The target was an alpha/beta fold hydrolase from Micrococcaceae.

Target sequence: MTTLFLTGGGLPGWIWDQVRAYVREGTEVVQFPDGTGTLKEHAQLVIEAMPPGEEQVTLVAHSVSATVAAQVASMVPRRLDGVLLISSLLPPRGKSLVDVLPLVGPKLVAPQLVKSGLKLSERRIRAMLPGVAEVVIDKLLREMGAFSGQVLADATGEPQWPARRGYVLTTQDTAVPAGMQSRVAKRFDATIYQLETGHLPMLTKARELARIIERFNS

Starting minibinder sequence: GVEDLTPEEKKKYAKAKPKYVKFIDIVLEAMESGIGKAEAAKFRKEGVDFINKHPRATIAFSEEYMDD

Modelled complex:
Amino acid sequence: MTTLFLTGGGLPGWIWDQVRAYVREGTEVVQFPDGTGTLKEHAQLVIEAMPPGEEQVTLVAHSVSATVAAQVASMVPRRLDGVLLISSLLPPRGKSLVDVLPLVGPKLVAPQLVKSGLKLSERRIRAMLPGVAEVVIDKLLREMGAFSGQVLADATGEPQWPARRGYVLTTQDTAVPAGMQSRVAKRFDATIYQLETGHLPMLTKARELARIIERFNS
Amino acid sequence: GVEDLTPEEKKKYAKAKPKYVKFIDIVLEAMESGIGKAEAAKFRKEGVDFINKHPRATIAFSEEYMDD
């Protein structure tokens, strides 16, 4: 079973390296373009990363990339064996993430979000990474880009989720509060796994996150 | 406006508004590198103005998408 990692927040794919070192199954990280591209284009990149033929995959989606997982589930639902969300927001069926963000008048902010993309500040990145080596933080800050604003503004299709659904709830998360995560996990009808860490568990709790992924895949 | 709320709605609004403003700040900080400080401050003002003008929508959002 191949596990595909979807990275949110414009973060580089190597953030999964420690997790991938512990996961026994084949793994791939899907690379998204820096700050650009439609929701359908991002979903197509995920589909292109799948093994050839009809072999199913598990998606592991972090943060805002959960909306890309929803689009994949609307386009090729039979290719999905499971979906594990991490620290994620997920729009209701047929809606965009802009529709559920706490900004007033979602249509008012959509053009500006498309222009800006979504990129965590250095201050927030550092606050999320207690105990992580400075060289790793410096590399992350040097290499991170923005997550596409168009992805956040586009409405999803109608996802057909696989029976195996999980949610990794990061209890100390300051980017996506635990209460919002809990409501997403309930709407997603997911098995909840908790980690006592911030928004970037693949860096702060890589071994524990890998154990959750292994358990979810078994 | 807030003056038109029942006592129960005023209680819900008082709890919802600070949560909503906090998440506005999270999102706008993430947009700031692309749109700049001046534009982010403008959108923050517009967001807070909307919350004050539409207290029932603020309550509904909090109940649908936030804890509790």

All structures and binding outcomes described here were computed, and none was measured by experiment.

Trial 1 combined Glu29Trp/Ala30Ser/Met66Pro, in the binder's first and third helices, and ranked worse than the starting design. Glu29 had formed salt bridges with target Arg123 and Arg124 and a hydrogen bond to Ser121. Ala30 had rested on target Leu118 and made a backbone hydrogen bond with Lys119, while Met66 had touched target Met180. The variant could not be placed reliably. Losing the acid or putting proline in a helix might each have hurt, but the trial did not separate them.

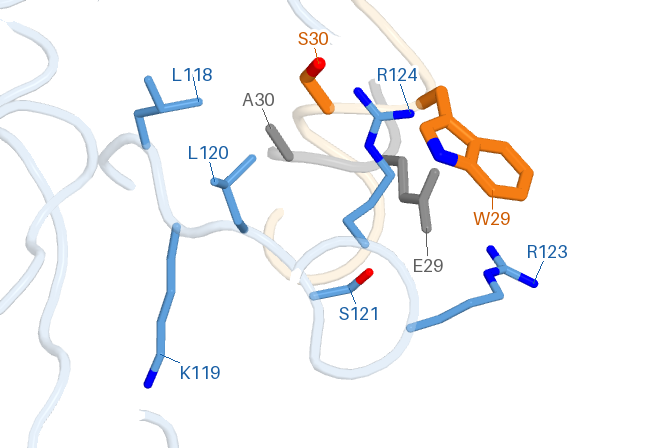
Glu29Trp/Ala30Ser beside target Leu118 to Ser121, Arg123 and Arg124, with old side chains gray, new ones orange and target residues blue. Each close-up shows one of several predicted models, with close polar atoms joined by dashes; some don't hold up in repeat predictions, and the text doesn't count them.

Trial 2 made Tyr65Asp in the third helix, and the predicted effect was negative. The tyrosine had lain against target Pro92 and Val100, whereas the aspartate variant gave no trustworthy binding geometry. A short, charged side chain was probably a poor substitute for a ring beside these nonpolar residues. The starting design remained the current lead.

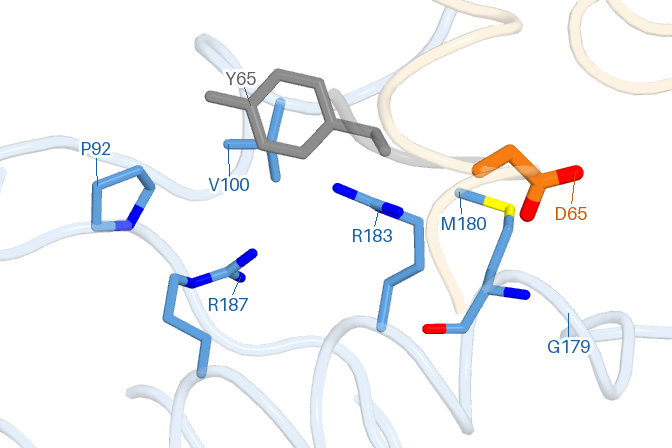
Tyr65Asp laid onto the earlier design's pose, near target Pro92, Val100, Met180 and Arg183.

Trial 3, Glu39Met in the second helix, ranked better and became the current lead. The glutamate had only grazed target Gln112, and the methionine found no consistent partner, so local contacts did not explain the gain. Elsewhere, binder Ile24 and Leu28 reached target Pro102 and Leu103, respectively, while binder Tyr20 lost its hydrogen bond to the Pro102 backbone and Tyr65 eased away from target Pro92.

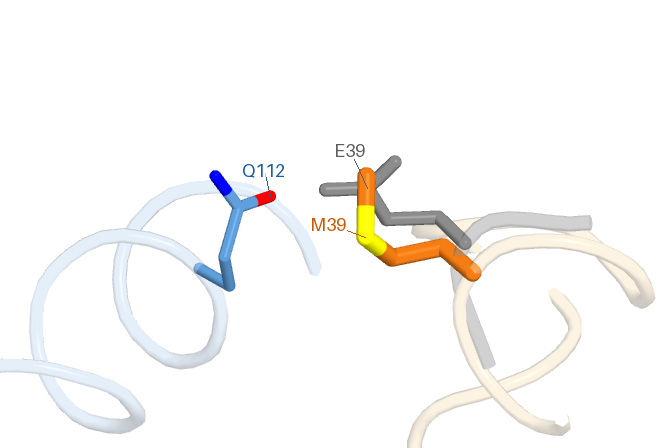
Glu39Met shown with target Gln112.

Trial 4 introduced Phe43Leu in the second helix, giving what was expected to be a stronger binder. Leucine kept the phenylalanine's contact with target Gln112 and added target Leu108, and binder Met39 now settled against Gln112 too. An aliphatic side chain seemed to fit this target helix more easily than a rigid ring. The mutation was carried forward.

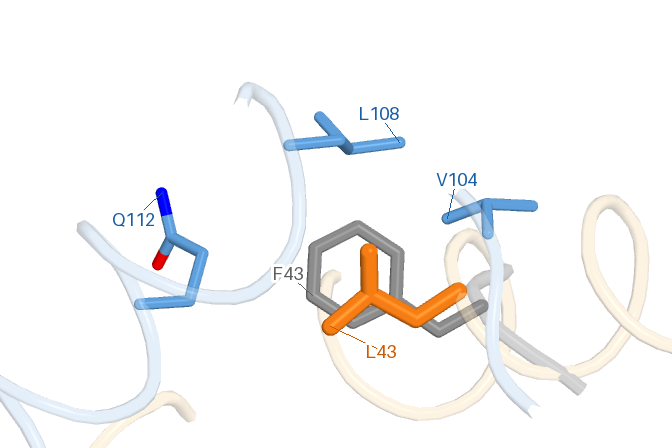
Phe43Leu among target Val104, Leu108 and Gln112.

Trial 5 paired Gly47Leu/Phe61Tyr, in the second and third helices, with a positive predicted effect. Gly47 had scarcely reached target Val104, whereas leucine supplied a side chain that met target Val109. Tyr61 stayed against target Val100 and Pro102, gave up Leu101, and added a hydrogen bond to the Val100 backbone. The added nonpolar bulk, the new hydroxyl or both could have helped, and the pair entered the current lead.

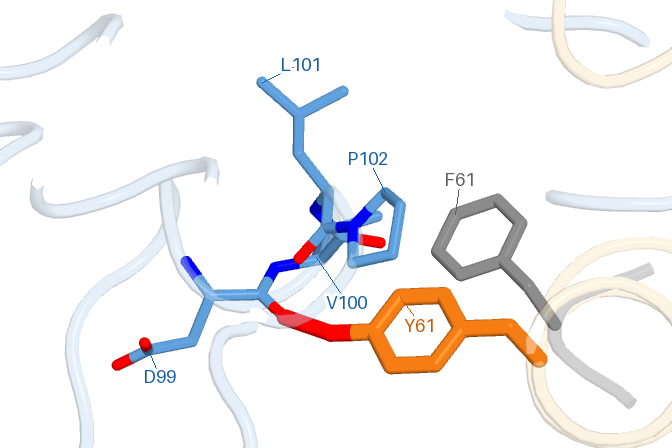
Phe61Tyr alongside target Asp99, Val100, Leu101 and Pro102.

Trial 6, Met31Arg/Glu64Gln/Met66Phe, ranked far worse and was dropped. In the first helix, Met31 had nestled among target Val109, Gln112 and Leu113. In the third, the Glu64 backbone had hydrogen-bonded to target Arg183, and Met66 had contacted target Met180. No dependable model of the new complex emerged. Forcing a charge into the largely hydrophobic site of Met31 was a plausible cause, though it was not tested alone.

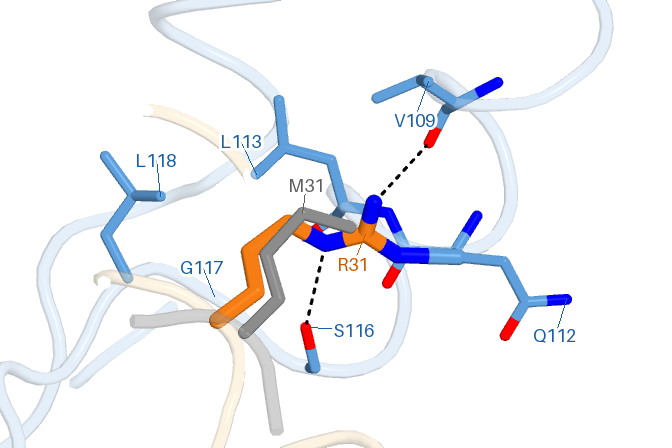
Met31Arg with target Val109, Gln112, Leu113 and Ser116 to Leu118.

Trial 7 placed Leu47Tyr/Glu63Arg in the second and third helices, and the variant was expected to be a weaker binder. Tyr47 traded the leucine's contact with target Val109 for Pro102 and Val104. Arg63 made a backbone hydrogen bond to target Arg183, which Glu63 had only brushed. The ring may have fitted poorly, or the two arginines may have repelled each other. Neither mutation was kept.

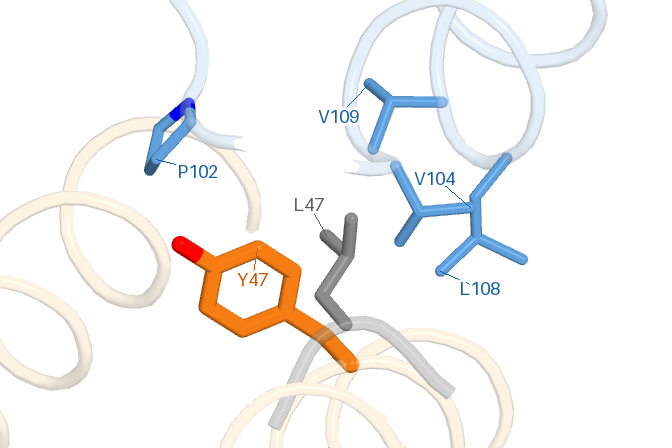
Leu47Tyr near target Pro102, Val104, Leu108 and Val109.

Trial 8 tested Ala30Asp in the first helix, and it ranked worse. Aspartate preserved the backbone hydrogen bond with target Lys119, touched Leu120 instead of Leu118, and gained a salt bridge with Arg124. However, binder Phe50 lost target Leu103, and binder Tyr61 lost its hydrogen bond. Those losses, or the cost of shielding a charge from water among leucines, may have outweighed the salt bridge. Alanine stayed.

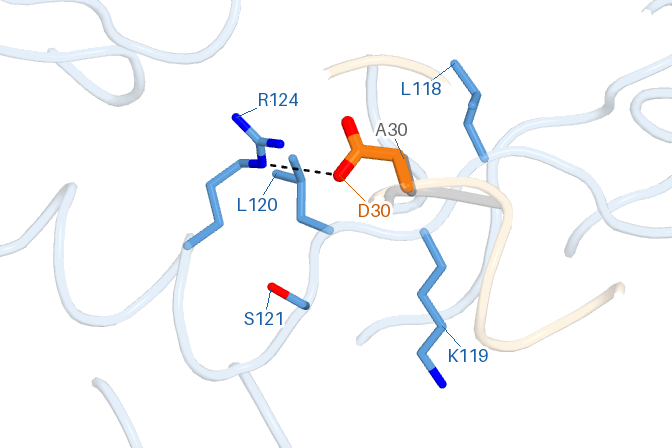
Ala30Asp beside target Leu118 to Ser121 and Arg124.

Trial 9 brought together Tyr20Val/Ile26Val/Glu64Lys, and the predicted effect was strongly positive. In the first helix, Val20 retained target Pro102 but not Leu101, and Val26 added target Arg124 to the existing Ala175 contact. In the third, Lys64 kept the backbone hydrogen bond to target Arg183. Binder Ile24 and Val27 picked up target Pro102 and Leu101, and binder Leu47 shifted from target Val109 to Val104. Smaller side chains perhaps let the first helix seat more snugly, but no single mutation could be credited. All three joined the current lead.

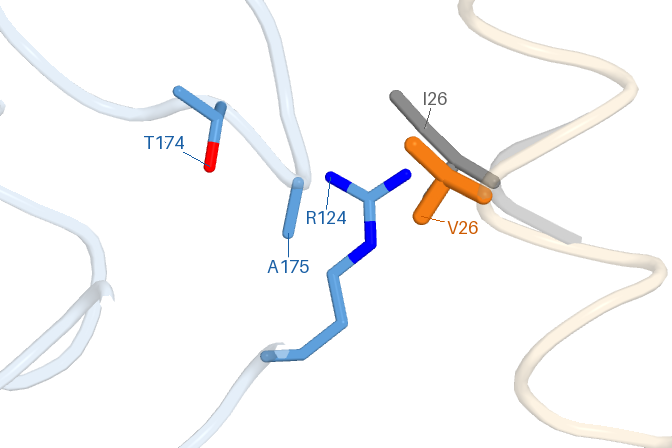
Ile26Val with target Arg124, Thr174 and Ala175.

Trial 10, Ala30Leu in the first helix, ranked about level with the current lead and was not adopted. Leucine kept the backbone hydrogen bond and spread from target Leu118 onto Lys119 and Leu120. The site appeared to accept nonpolar bulk more readily than a charge, without rewarding the extra contact.

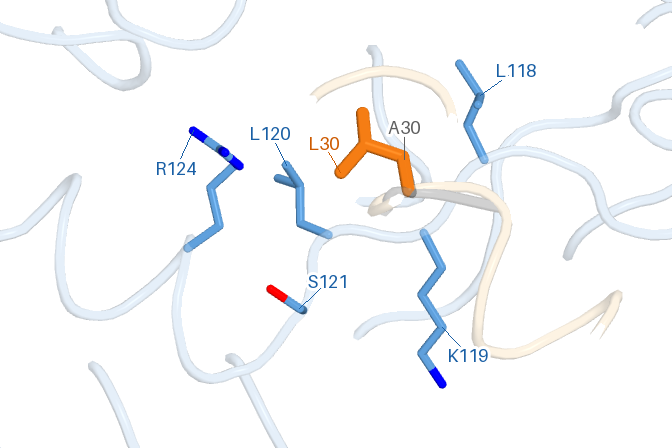
Ala30Leu next to target Leu118 to Ser121 and Arg124.

Trial 11 made Leu43Met in the second helix, with an essentially neutral predicted effect. Methionine held on to target Gln112 and exchanged Leu108 for Val109, while binder Glu46 took up contact with Leu108. Either aliphatic side chain seemed adequate, and leucine was retained.

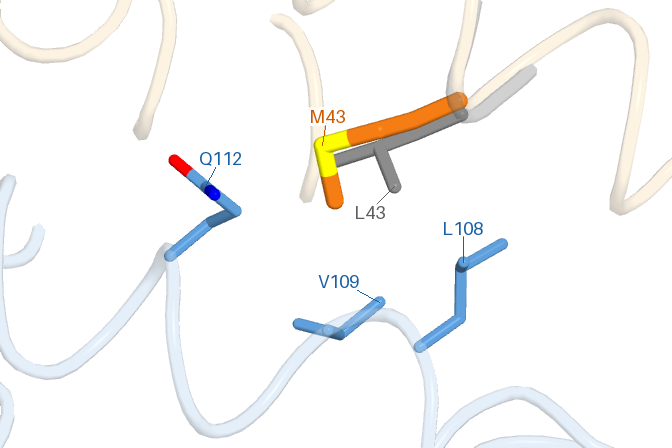
Leu43Met among target Leu108, Val109 and Gln112.

Trial 12 applied Glu29Asp/Ala30Lys/Tyr65Arg across the first and third helices, and a much weaker binder was expected. Asp29 kept the salt bridges but lost the hydrogen bond to target Ser121, perhaps through its shorter reach. Lys30 gave up target Leu118 and the backbone bond with Lys119, turning to Leu120 and Ala175. Arg65 replaced a lightly engaged tyrosine and put positive charge close to target Arg187. Any of these could have contributed, and all were discarded.

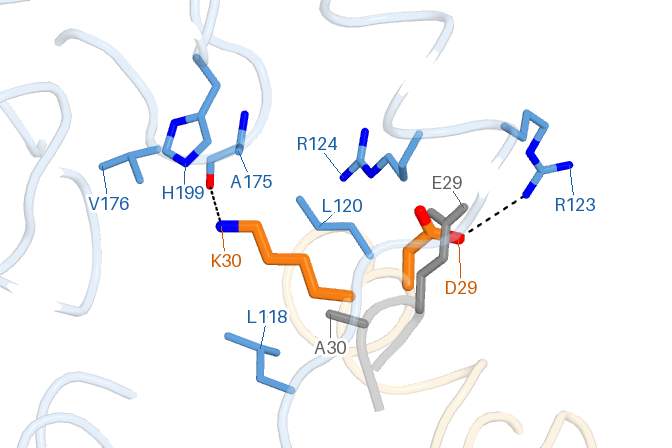
Glu29Asp/Ala30Lys with target Leu118, Leu120, Arg123, Arg124 and Ala175.

Trial 13, Glu46Tyr in the second helix, left the ranking about unchanged. Both side chains merely skimmed target Leu108, suggesting a peripheral position with little influence. The current lead kept its glutamate.

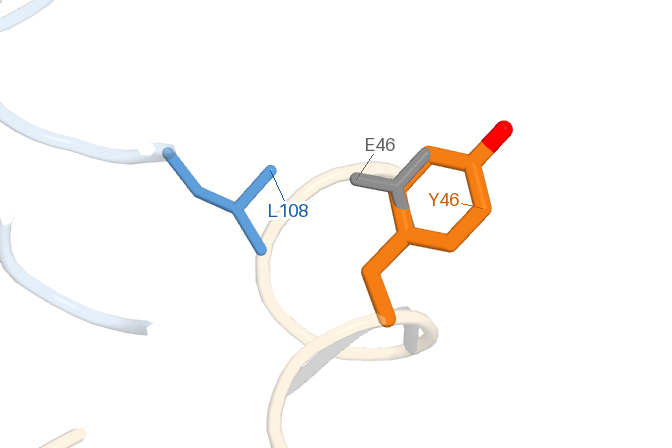
Glu46Tyr shown with target Leu108.

Trial 14 introduced Asp25Lys in the first helix, and the predicted effect was strongly negative. The aspartate had made only marginal contact with target Arg124, and lysine had no lasting partner. Binder Glu63 and Tyr65 even gained contacts, so direct interactions did not account for the drop. Reversing a charge near target Arg123 and Arg124 may have turned longer-range attraction into repulsion. The mutation was rejected.

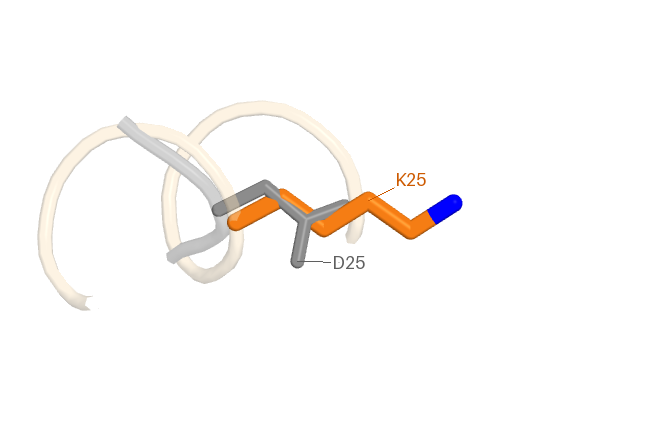
Asp25Lys, with no target residue close enough to be drawn.

Trial 15 tested Leu47Met in the second helix, which ranked about the same as the current lead. Leucine had leaned on target Val104 and Leu108, whereas methionine lay against target Gly105 and Val109. The two apparently covered this nonpolar stretch comparably well, and leucine stayed.

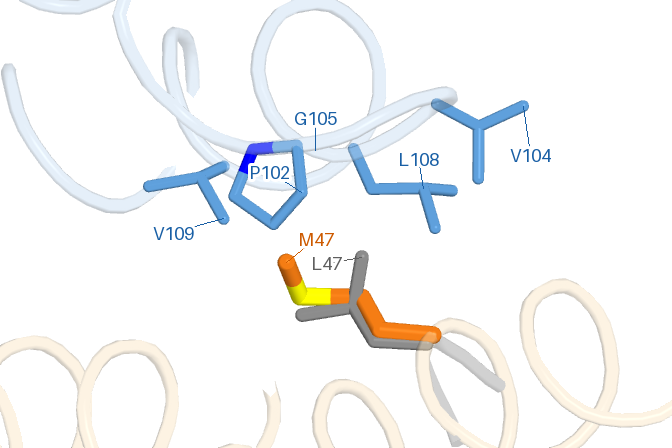
Leu47Met near target Pro102, Val104, Gly105, Leu108 and Val109.

The best design overall came from trial 9. It carried Tyr20Val/Ile26Val/Glu39Met/Phe43Leu/Gly47Leu/Phe61Tyr/Glu64Lys, ranked far better than the start, and had a confidently predicted interface.

Final sequence: GVEDLTPEEKKKYAKAKPKVVKFIDVVLEAMESGIGKAMAAKLRKELVDFINKHPRATIAYSEKYMDD

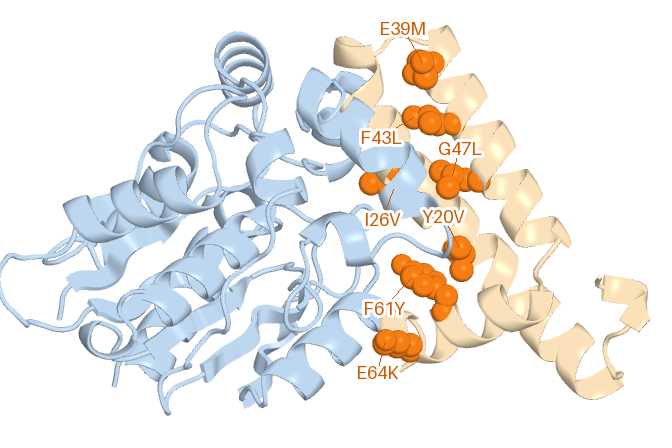
The whole final complex, with the target pale blue, the binder pale orange and side chains that differ from the start as orange spheres.

The predictions favored a binder that covered the target's largely nonpolar stretch from Val100 to Leu113 with matching side chains. Binder Val20, Ile24, Val27, Met31, Met39 and Phe50 lined it, along with leucine or methionine at positions 43 and 47, while Tyr61 combined packing with a hydrogen bond to the target backbone. Binder Phe23 and Met66 covered target Met180, and the backbone at position 64 held target Arg183 with either glutamate or lysine present. Near target Arg123 and Arg124, the favored binder residues were the acidic Asp25 and Glu29, a compact Val26, and alanine or leucine at position 30 with its backbone bond to target Lys119 intact.

The predictions argued against lysine at binder position 25 and aspartate at 30 or 65. With less certainty, because they appeared only in combinations, they also disfavored replacing Glu29 or Met66, serine or lysine at 30, tyrosine at 47, and arginine at 31, 63 or 65.